Interviewer: The target is immunity protein 7 of a polymorphic toxin system from Actinomycetes.

Target sequence: MPILKAEPEVGESIDDPSEDAIFMLLDDIEEGQGNYLIITRTADATGHTYAQTYRNDDGSYLVEYRAGGADRHFQTIAADMRTAHNLLTAWAFELDGWRERAEWSRLEL

Starting minibinder: MKVVEMEFRGKPFIAARELVKMALELEDGEPLEVEYDDGIIVRMENRDGVVTMRIEGVGIVETLELDLEEDDPYDFLDAVSRVLMKISRKLKSQ

Predicted starting complex, target first:
């Protein structure tokens, strides 16, 4: 059973992606192959523990994560693909201080 | 019925957010249809505090419900997002 599942808009899903695999998927987006990537933590069967990113027209990236519960959606803007990659990998591998790598704001509906 | 025209631009996360905001503000008995430029059609209706949202595009048809008092709108957002992601993938595979 994988711990993580990375699902790009275009191309095949990757189970338990490495840091380099996440970079490759984002590089595909930079090369015009789809616009988003979602990485889901499979231990949460609800599917509500994930991080995702979407490339904006200006080359910046919307980066979001949900921490499983209600009102636990957060978002930030990464200036470029390398910043989005840094945030996604820090989240995916639970690196120390991953929340402090960006100014997260709650997604408000 | 009110009809709103919008541009999807392959942005399922953003479109889902906008649709959920519309659903949360929808008045009882006033149906709304959102028509995207790429052929996605979303119809929603609030009936006694339950919003029914029907999303259709590229042969995919999904109906979702949001109970405005009982359901977590962020769970609904995730559900709407997933339908639009499926549609977006199919649009790009054609």
């Amino acid at each position: 059973m994988p711990i993580l599942k990375a699902e790009p808009e275009v191309g095949e899903s990757i189970d338990d992606p490495s840091e380099d695999a996440i970079f490759m998927l984002l590089d595909d987006i930079e090369e015009g192959q789809g616009n988003y990537l979602i990485i889901t933590r499979t231990a949460d069967a609800t599917g509500h523990t994930y991080a995702q990113t979407y490339r904006n027209d200006d080359g910046s990236y919307l980066v979001e994560y949900r921490a499983g519960g209600a009102d636990r959606h957060f978002q930030t803007i990464a200036a470029d693909m390398r910043t989005a990659h840094n945030l996604l990998t820090a989240w995916a591998f639970e690196l120390d201080g991953w929340r402090e790598r960006a100014e997260w704001s709650r997604l408000e509906l | 019925m009110k009809v709103v025209e919008m541009e999807f631009r392959g942005k399922p996360f953003i479109a889902a957010r906008e649709l959920v905001k519309m659903a949360l503000e929808l008045e009882d008995g006033e149906p709304l249809e959102v028509e995207y430029d790429d052929g996605i059609i979303v119809r929603m209706e609030n009936r006694d505090g339950v919003v029914t949202m029907r999303i259709e595009g590229v042969g995919i048809v999904e109906t979702l419900e949001l109970d405005l008092e009982e359901d977590d709108p962020y769970d609904f957002l995730d559900a709407v997002s997933r339908v639009l992601m499926k549609i977006s993938r199919k649009l790009k595979s054609q």

Designer: All structures and outcomes here are computed predictions, unconfirmed by experiment.

Interviewer: The first candidate makes binder substitutions L77P and R89K, both in helix 2. What happens?

Designer: Leu77 only grazes the target, while Arg89 rests on target Glu9 and hydrogen-bonds to Tyr36. The pair is disfavored by the calculation. Pro77 meets target Leu109, but Lys89 loses the hydrogen bond. Proline may also strain the helix, so either change could be responsible.

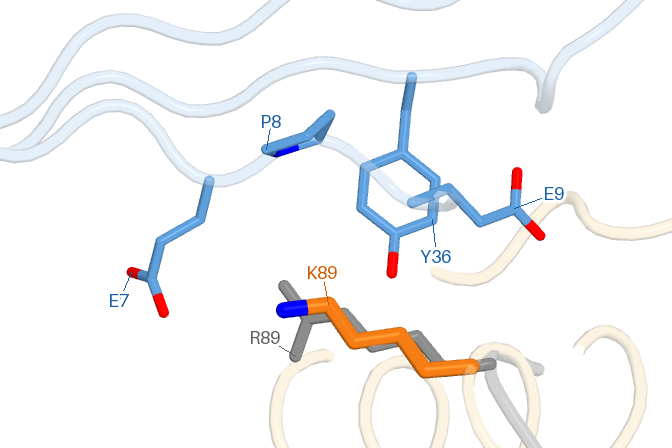
R89K near target Glu9 and Tyr36, with the old side chain gray, the new one orange and target residues blue. Only one of the repeated predictions is pictured each time, with dashes for its possible hydrogen bonds; a bond that most other predictions lack is treated as absent in the text.

Interviewer: What about K11Y with K92R?

Designer: The binder's loop residue Lys11 lies against target Tyr54, and Lys92 in helix 2 forms a salt bridge with target Glu9. Against the incumbent, still the starting design, this candidate is disfavored. Tyr11 adds contacts with target Asn35 and Asp57, and Arg92 keeps the bridge, so the contacts don't explain the result.

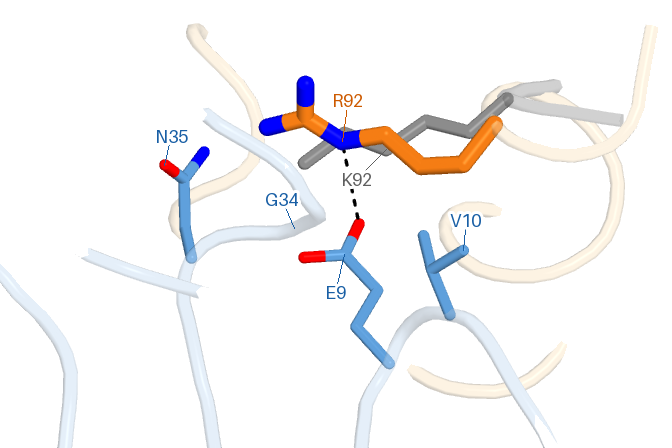
K92R beside target Glu9, Val10, Gly34 and Asn35.

Interviewer: And D78E, which lengthens an acid in helix 2?

Designer: Asp78 hydrogen-bonds to target His48, Tyr50 and His73, and pairs with Arg66. The calculation disfavors it. Glu78 keeps all but the His73 bond, while binder Tyr74 and Arg82 also lose hydrogen bonds. With charge unchanged, the extra length probably unsettles this polar cluster.

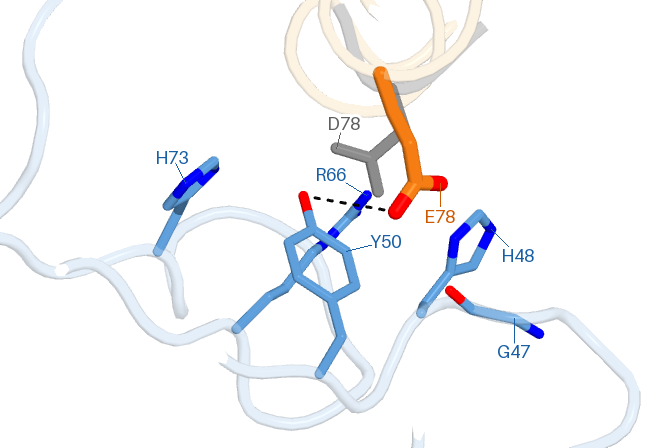
D78E among target His48, Tyr50, Arg66 and His73.

Interviewer: How does F13S in helix 1 fare?

Designer: Phe13 nestles against target Tyr36, Gln52 and Tyr54. Serine is strongly disfavored. It merely brushes target Leu62, the binder shifts, and its Lys11 and Pro12 leave the target tyrosines. The ring likely anchors this end of the interface.

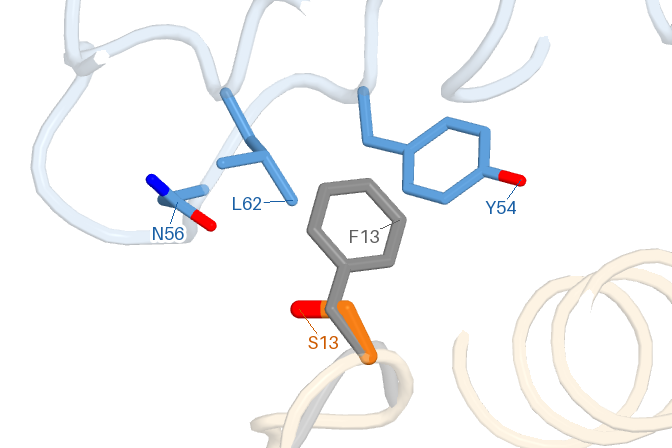
F13S near target Tyr54 and Leu62, with the old binder laid onto the new pose.

Interviewer: Suppose R17H and D75N go in together.

Designer: Arg17 in helix 1 bridges to target Glu64, hydrogen-bonds to Gln75 and touches Leu107. Asp75 in helix 2 engages target His48 and Arg66. This candidate is heavily disfavored by the calculation. His17 touches only target Leu109, and Asn75 keeps only His48. Losing the salt bridges plausibly matters, though their shares are unclear.

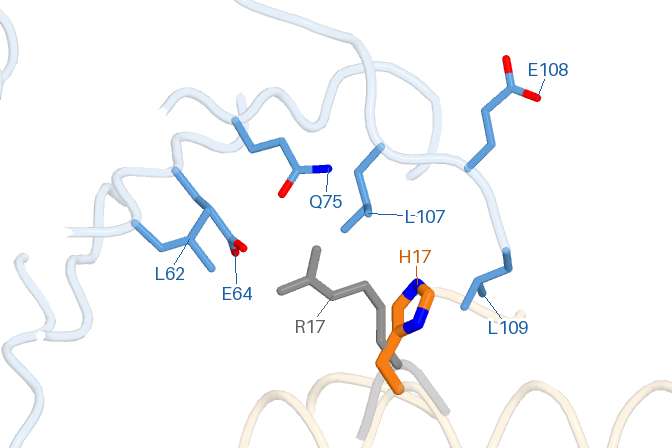
R17H near target Glu64, Gln75, Leu107 and Leu109.

Interviewer: What does F13I do?

Designer: It replaces the ring lying on target Tyr36, Gln52 and Tyr54, and is disfavored, though less than serine. Ile13 reaches only Tyr36, suggesting that a branched hydrophobic group covers just part of the surface that a flat ring spans.

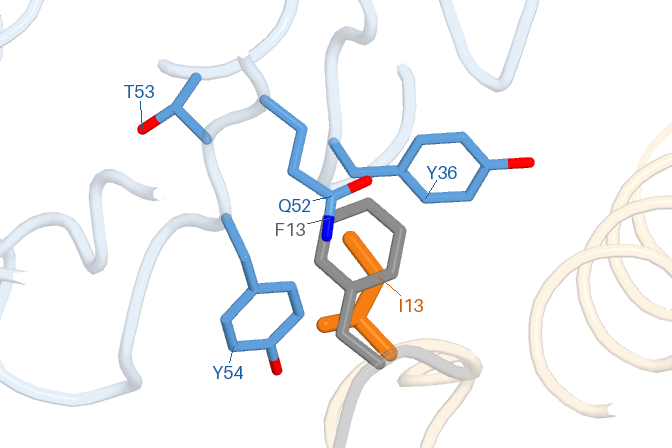
F13I against target Tyr36, Gln52 and Tyr54.

Interviewer: And R17S alone?

Designer: Arg17 contacts target Glu64, Gln75 and Leu107, and the calculation disfavors replacing it with serine. Ser17 only skims target Leu107 and Leu109. The lost salt bridge and hydrogen bond may outweigh the contacts gained elsewhere.

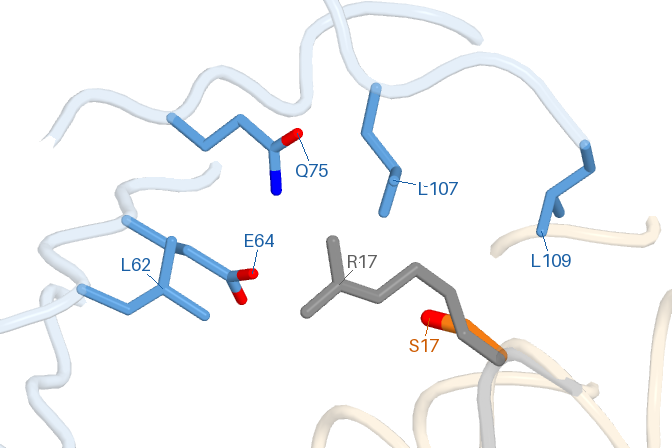
R17S with target Glu64, Gln75 and Leu107.

Interviewer: What if F13E introduces a charge?

Designer: Phe13 sits on the patch formed by target Tyr36, Gln52 and Tyr54. Glutamate is strongly disfavored, and the binder cannot be placed reliably. Burying a charge against those rings is probably costly.

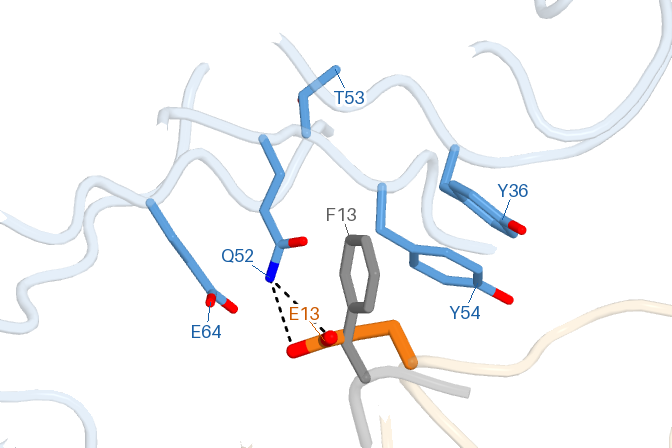
F13E near target Tyr36, Gln52, Tyr54 and Glu64.

Interviewer: How about R82Q with K92N in helix 2?

Designer: Arg82 hydrogen-bonds to the backbone of target Gly47, and Lys92 pairs with target Glu9. Together these substitutions are disfavored. Gln82 finds no lasting partner, and Asn92 trades the salt bridge for a hydrogen bond. Shorter reach or lost positive charge could explain it.

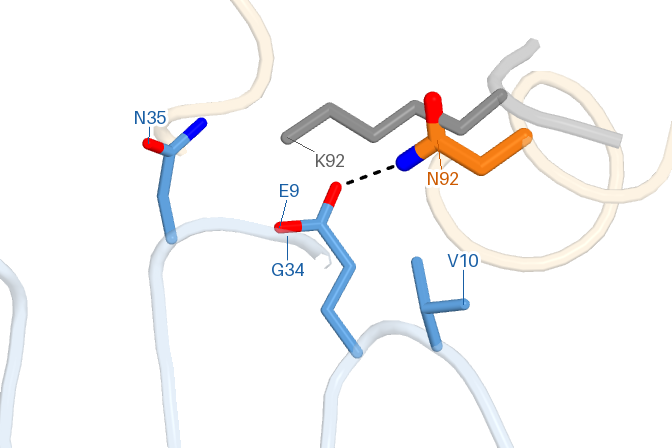
K92N beside target Glu9, Val10 and Asn35.

Interviewer: What comes of K21R with D72E?

Designer: Lys21 in helix 1 touches target Leu109, while loop residue Asp72 meets target Ala70 and bridges to Arg66. The pair is favored by the calculation and becomes the incumbent. Arg21 keeps Leu109 and adds a hydrogen bond to the backbone of target Glu108; Glu72 keeps Ala70 but loses the bridge. Arginine's longer reach may help, although neither substitution is tested alone.

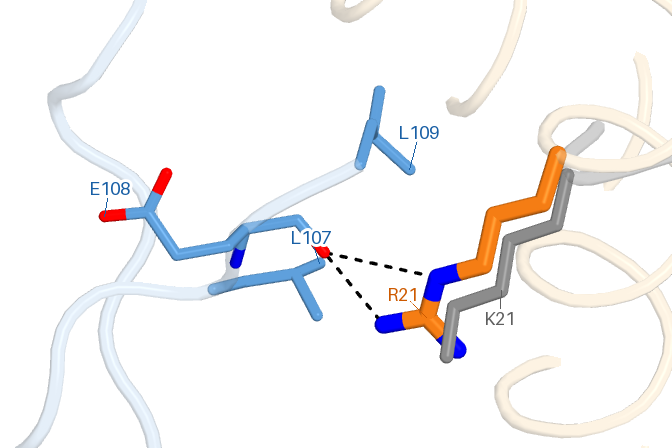
K21R alongside target Leu107, Glu108 and Leu109.

Interviewer: And K11L, F13Y and D75W combined?

Designer: Lys11 touches target Tyr54, Phe13 covers the tyrosine patch, now including target Thr53, and Asp75 holds target His48 and Arg66. The calculation strongly disfavors the set and yields no trustworthy arrangement. Bulky tryptophan in place of an acid is one suspect, and the added hydroxyl on Tyr13 is another.

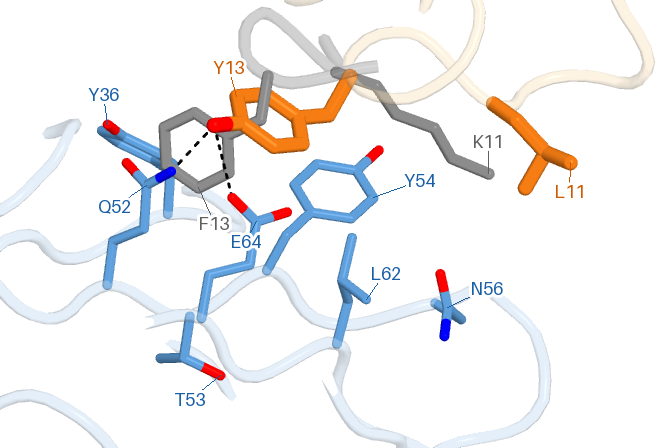
F13Y and K11L near target Tyr36, Gln52 and Tyr54.

Interviewer: What about D75Q, D78Q and R89H?

Designer: Both binder aspartates engage target His48 and Arg66, Asp78 also bonds to target Tyr50, and Arg89 leans on target Glu9. This candidate is disfavored by a wide margin. Its placement is too uncertain to read contacts, but neutralizing the acids facing Arg66 is a plausible cause.

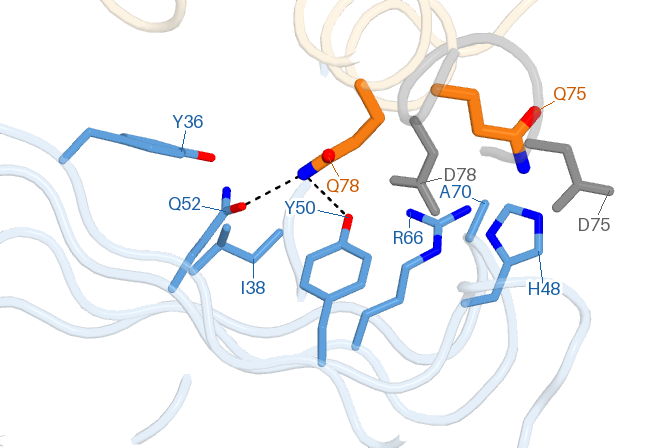
D78Q and D75Q near target His48, Tyr50 and Arg66.

Interviewer: How do G10Y, E72Y and S88A fare?

Designer: In the binder's loops, Gly10 grazes target Asn35 and Tyr54, and Glu72 touches target Ala70. Ser88 in helix 2 hydrogen-bonds to target Glu9. The combination is strongly disfavored. Tyr10 makes a backbone hydrogen bond to target Tyr36, and Tyr72 reaches target Asp71 and Arg106, but Ala88 has no stable contact. Losing the serine hydroxyl or glycine's flexibility might outweigh those gains.

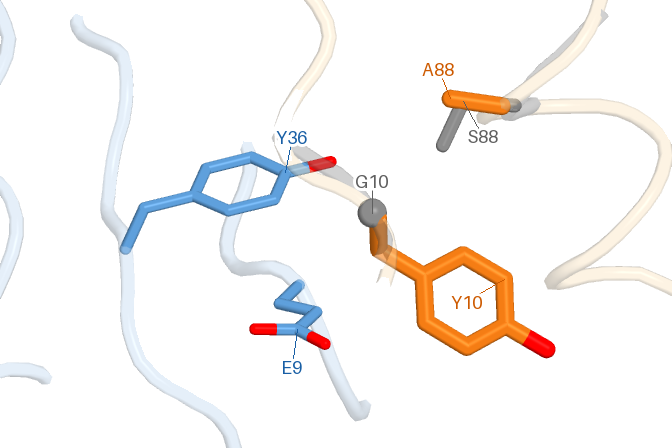
G10Y and S88A near target Glu9 and Tyr36, with the old binder laid onto the new pose.

Interviewer: What happens with R21Y, D78R and K92Q?

Designer: Arg21 holds target Glu108 and Leu109, Asp78 engages target His48, Tyr50 and Arg66, and Lys92 meets target Glu9 and Val10. The calculation heavily disfavors this candidate, giving no dependable complex. Arg78 could repel target Arg66, though the other substitutions may contribute.

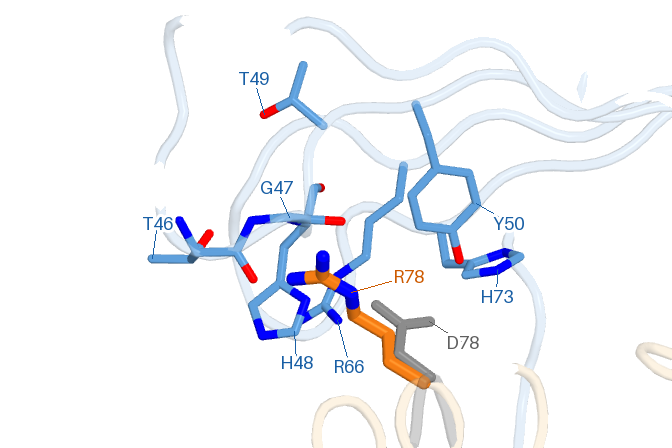
D78R near target His48, Tyr50 and Arg66, with the variant laid onto the earlier design's pose.

Interviewer: And S81Q?

Designer: Ser81 in helix 2 has no consistent partner on the target. Glutamine is favored by the calculation and joins the incumbent. Gln81 hydrogen-bonds to target Gln52, apparently spanning a gap that serine cannot. Nearby, binder Arg82 switches from target Gly47 to Glu7 and Thr40.

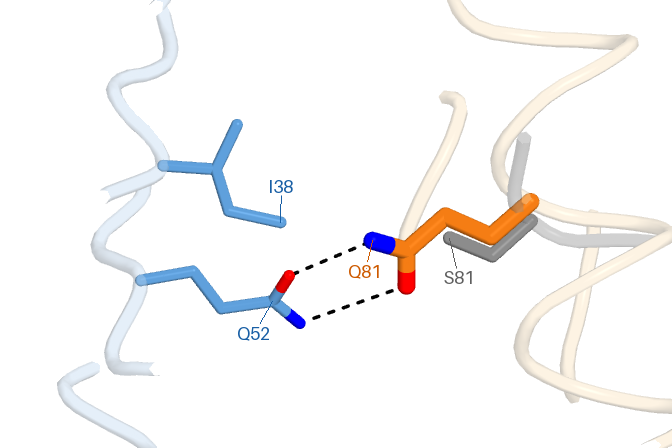
S81Q beside target Ile38 and Gln52.

Interviewer: What does V20F do in helix 1?

Designer: Val20 rests against target Leu109. Phenylalanine is strongly disfavored. It still touches Leu109, but binder Arg21 loses its hold on target Glu108 and Leu109, suggesting that the larger ring crowds out its neighbor.

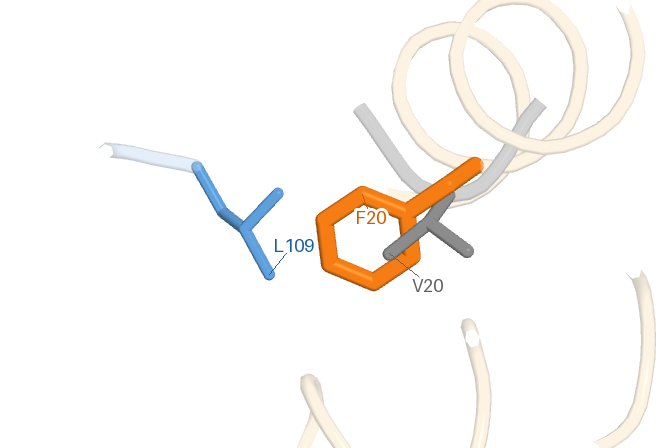
V20F against target Leu109.

Interviewer: How about R17P?

Designer: In the incumbent, Arg17 bridges to target Glu64 and touches Leu107. Proline is sharply disfavored by the calculation. Pro17 hardly reaches the target, and binder Asp78 and Arg82 lose polar contacts too. The missing bridge may be compounded by a distorted helix, since proline lacks a backbone hydrogen-bond donor.

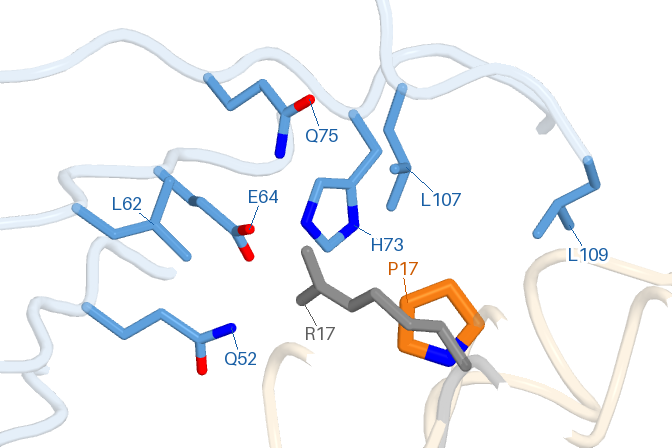
R17P near target Glu64, Leu107 and Leu109.

Interviewer: And F13H with R89F?

Designer: Phe13 covers target Tyr36, Gln52, Thr53 and Tyr54, while Arg89 hydrogen-bonds to the target backbone at Pro8, Glu9 and Gly11. The calculation strongly disfavors the pair. His13 moves to target Leu62, and Phe89 lies against target Glu9, Gly34 and Asn35 without those bonds. Either the vacated patch or the lost hydrogen bonding could account for it.

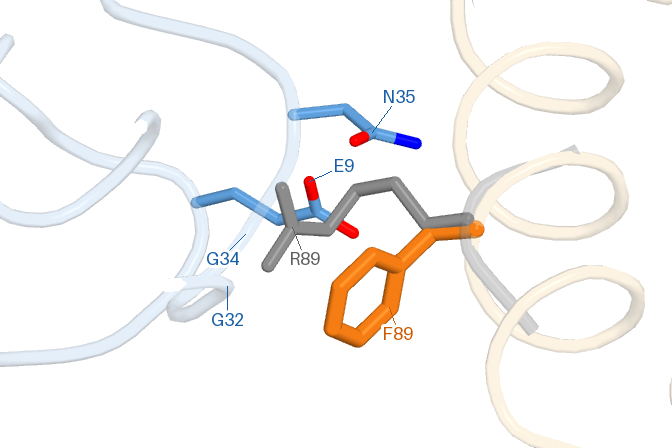
R89F near target Glu9, Gly34 and Asn35, with the old binder laid onto the new pose.

Interviewer: What about K11L, I14K and R17P together?

Designer: Lys11 touches target Tyr54, Ile14 in helix 1 skims target Leu62, and Arg17 meets target Glu64 and Leu107. This candidate is favored by the calculation and becomes the incumbent. Leu11 lies against target Asn35 and Tyr54, Lys14 also meets Tyr54, and Pro17 settles on Leu107. Binder Gly10 gains a backbone hydrogen bond to Asn35. Since R17P alone is strongly disfavored, its companions appear to compensate, perhaps through fuller packing around Tyr54.

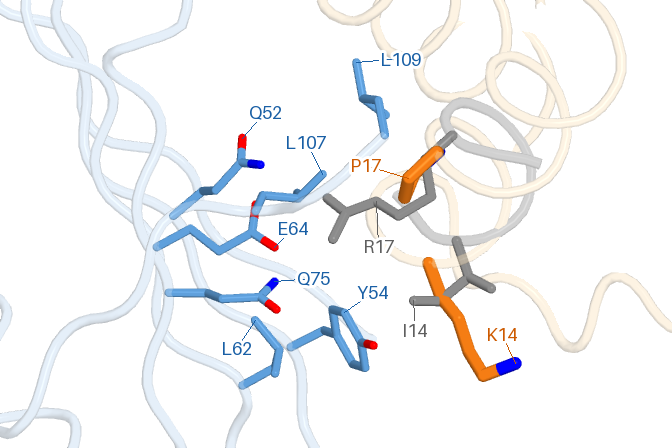
R17P and I14K near target Tyr54, Leu62, Glu64 and Leu107.

Interviewer: Which design comes out best overall?

Designer: That incumbent, carrying K11L, I14K, R17P, K21R, D72E and S81Q. It is strongly favored over the start, and its interface is predicted with confidence.

Final sequence: MKVVEMEFRGLPFKAAPELVRMALELEDGEPLEVEYDDGIIVRMENRDGVVTMRIEGVGIVETLELDLEEDEPYDFLDAVQRVLMKISRKLKSQ

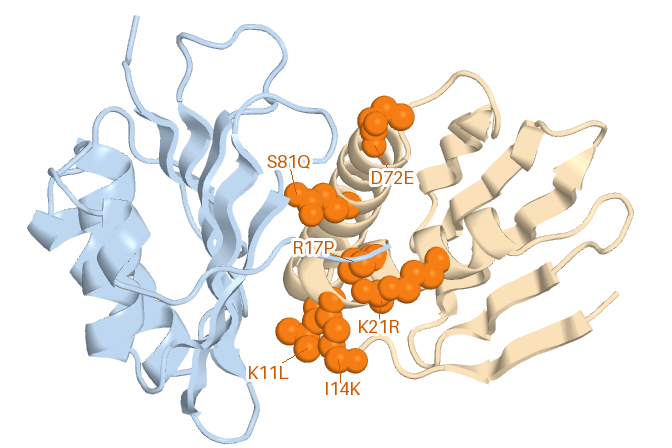
The whole final complex, with the target pale blue, the binder pale orange and side chains that differ from the start as orange spheres.

Interviewer: So what does this target want from a binder?

Designer: The predictions favor phenylalanine at binder position 13, against target Tyr36, Gln52 and Tyr54, with further packing around it from binder Leu11, Pro12 and Lys14. At the target's tail, Leu107 to Leu109, the preferred design offers a compact Val20, nonpolar contacts from Leu24 and Leu77, and Arg21 and Tyr74 hydrogen-bonding to the target backbone.

Along helix 2, the predictions favor mostly polar chemistry: aspartates at 75 and 78 facing target His48, Tyr50 and Arg66, and a glutamine at 81 long enough to reach target Gln52. Binder Arg82 donates a hydrogen bond to target Gly47, while binder Ser88, Arg89 and Lys92 gather around target Glu9, though these positions change only in combinations.

The predictions argue against small, branched or acidic replacements for binder Phe13, a bulky ring at 20, and a longer acid at 78. Every combination that removes the charge at 75 or 78 is strongly disfavored. Position 17 depends on context: arginine is preferred to serine or proline as a lone substitution, and proline is favored only in the company of Leu11 and Lys14.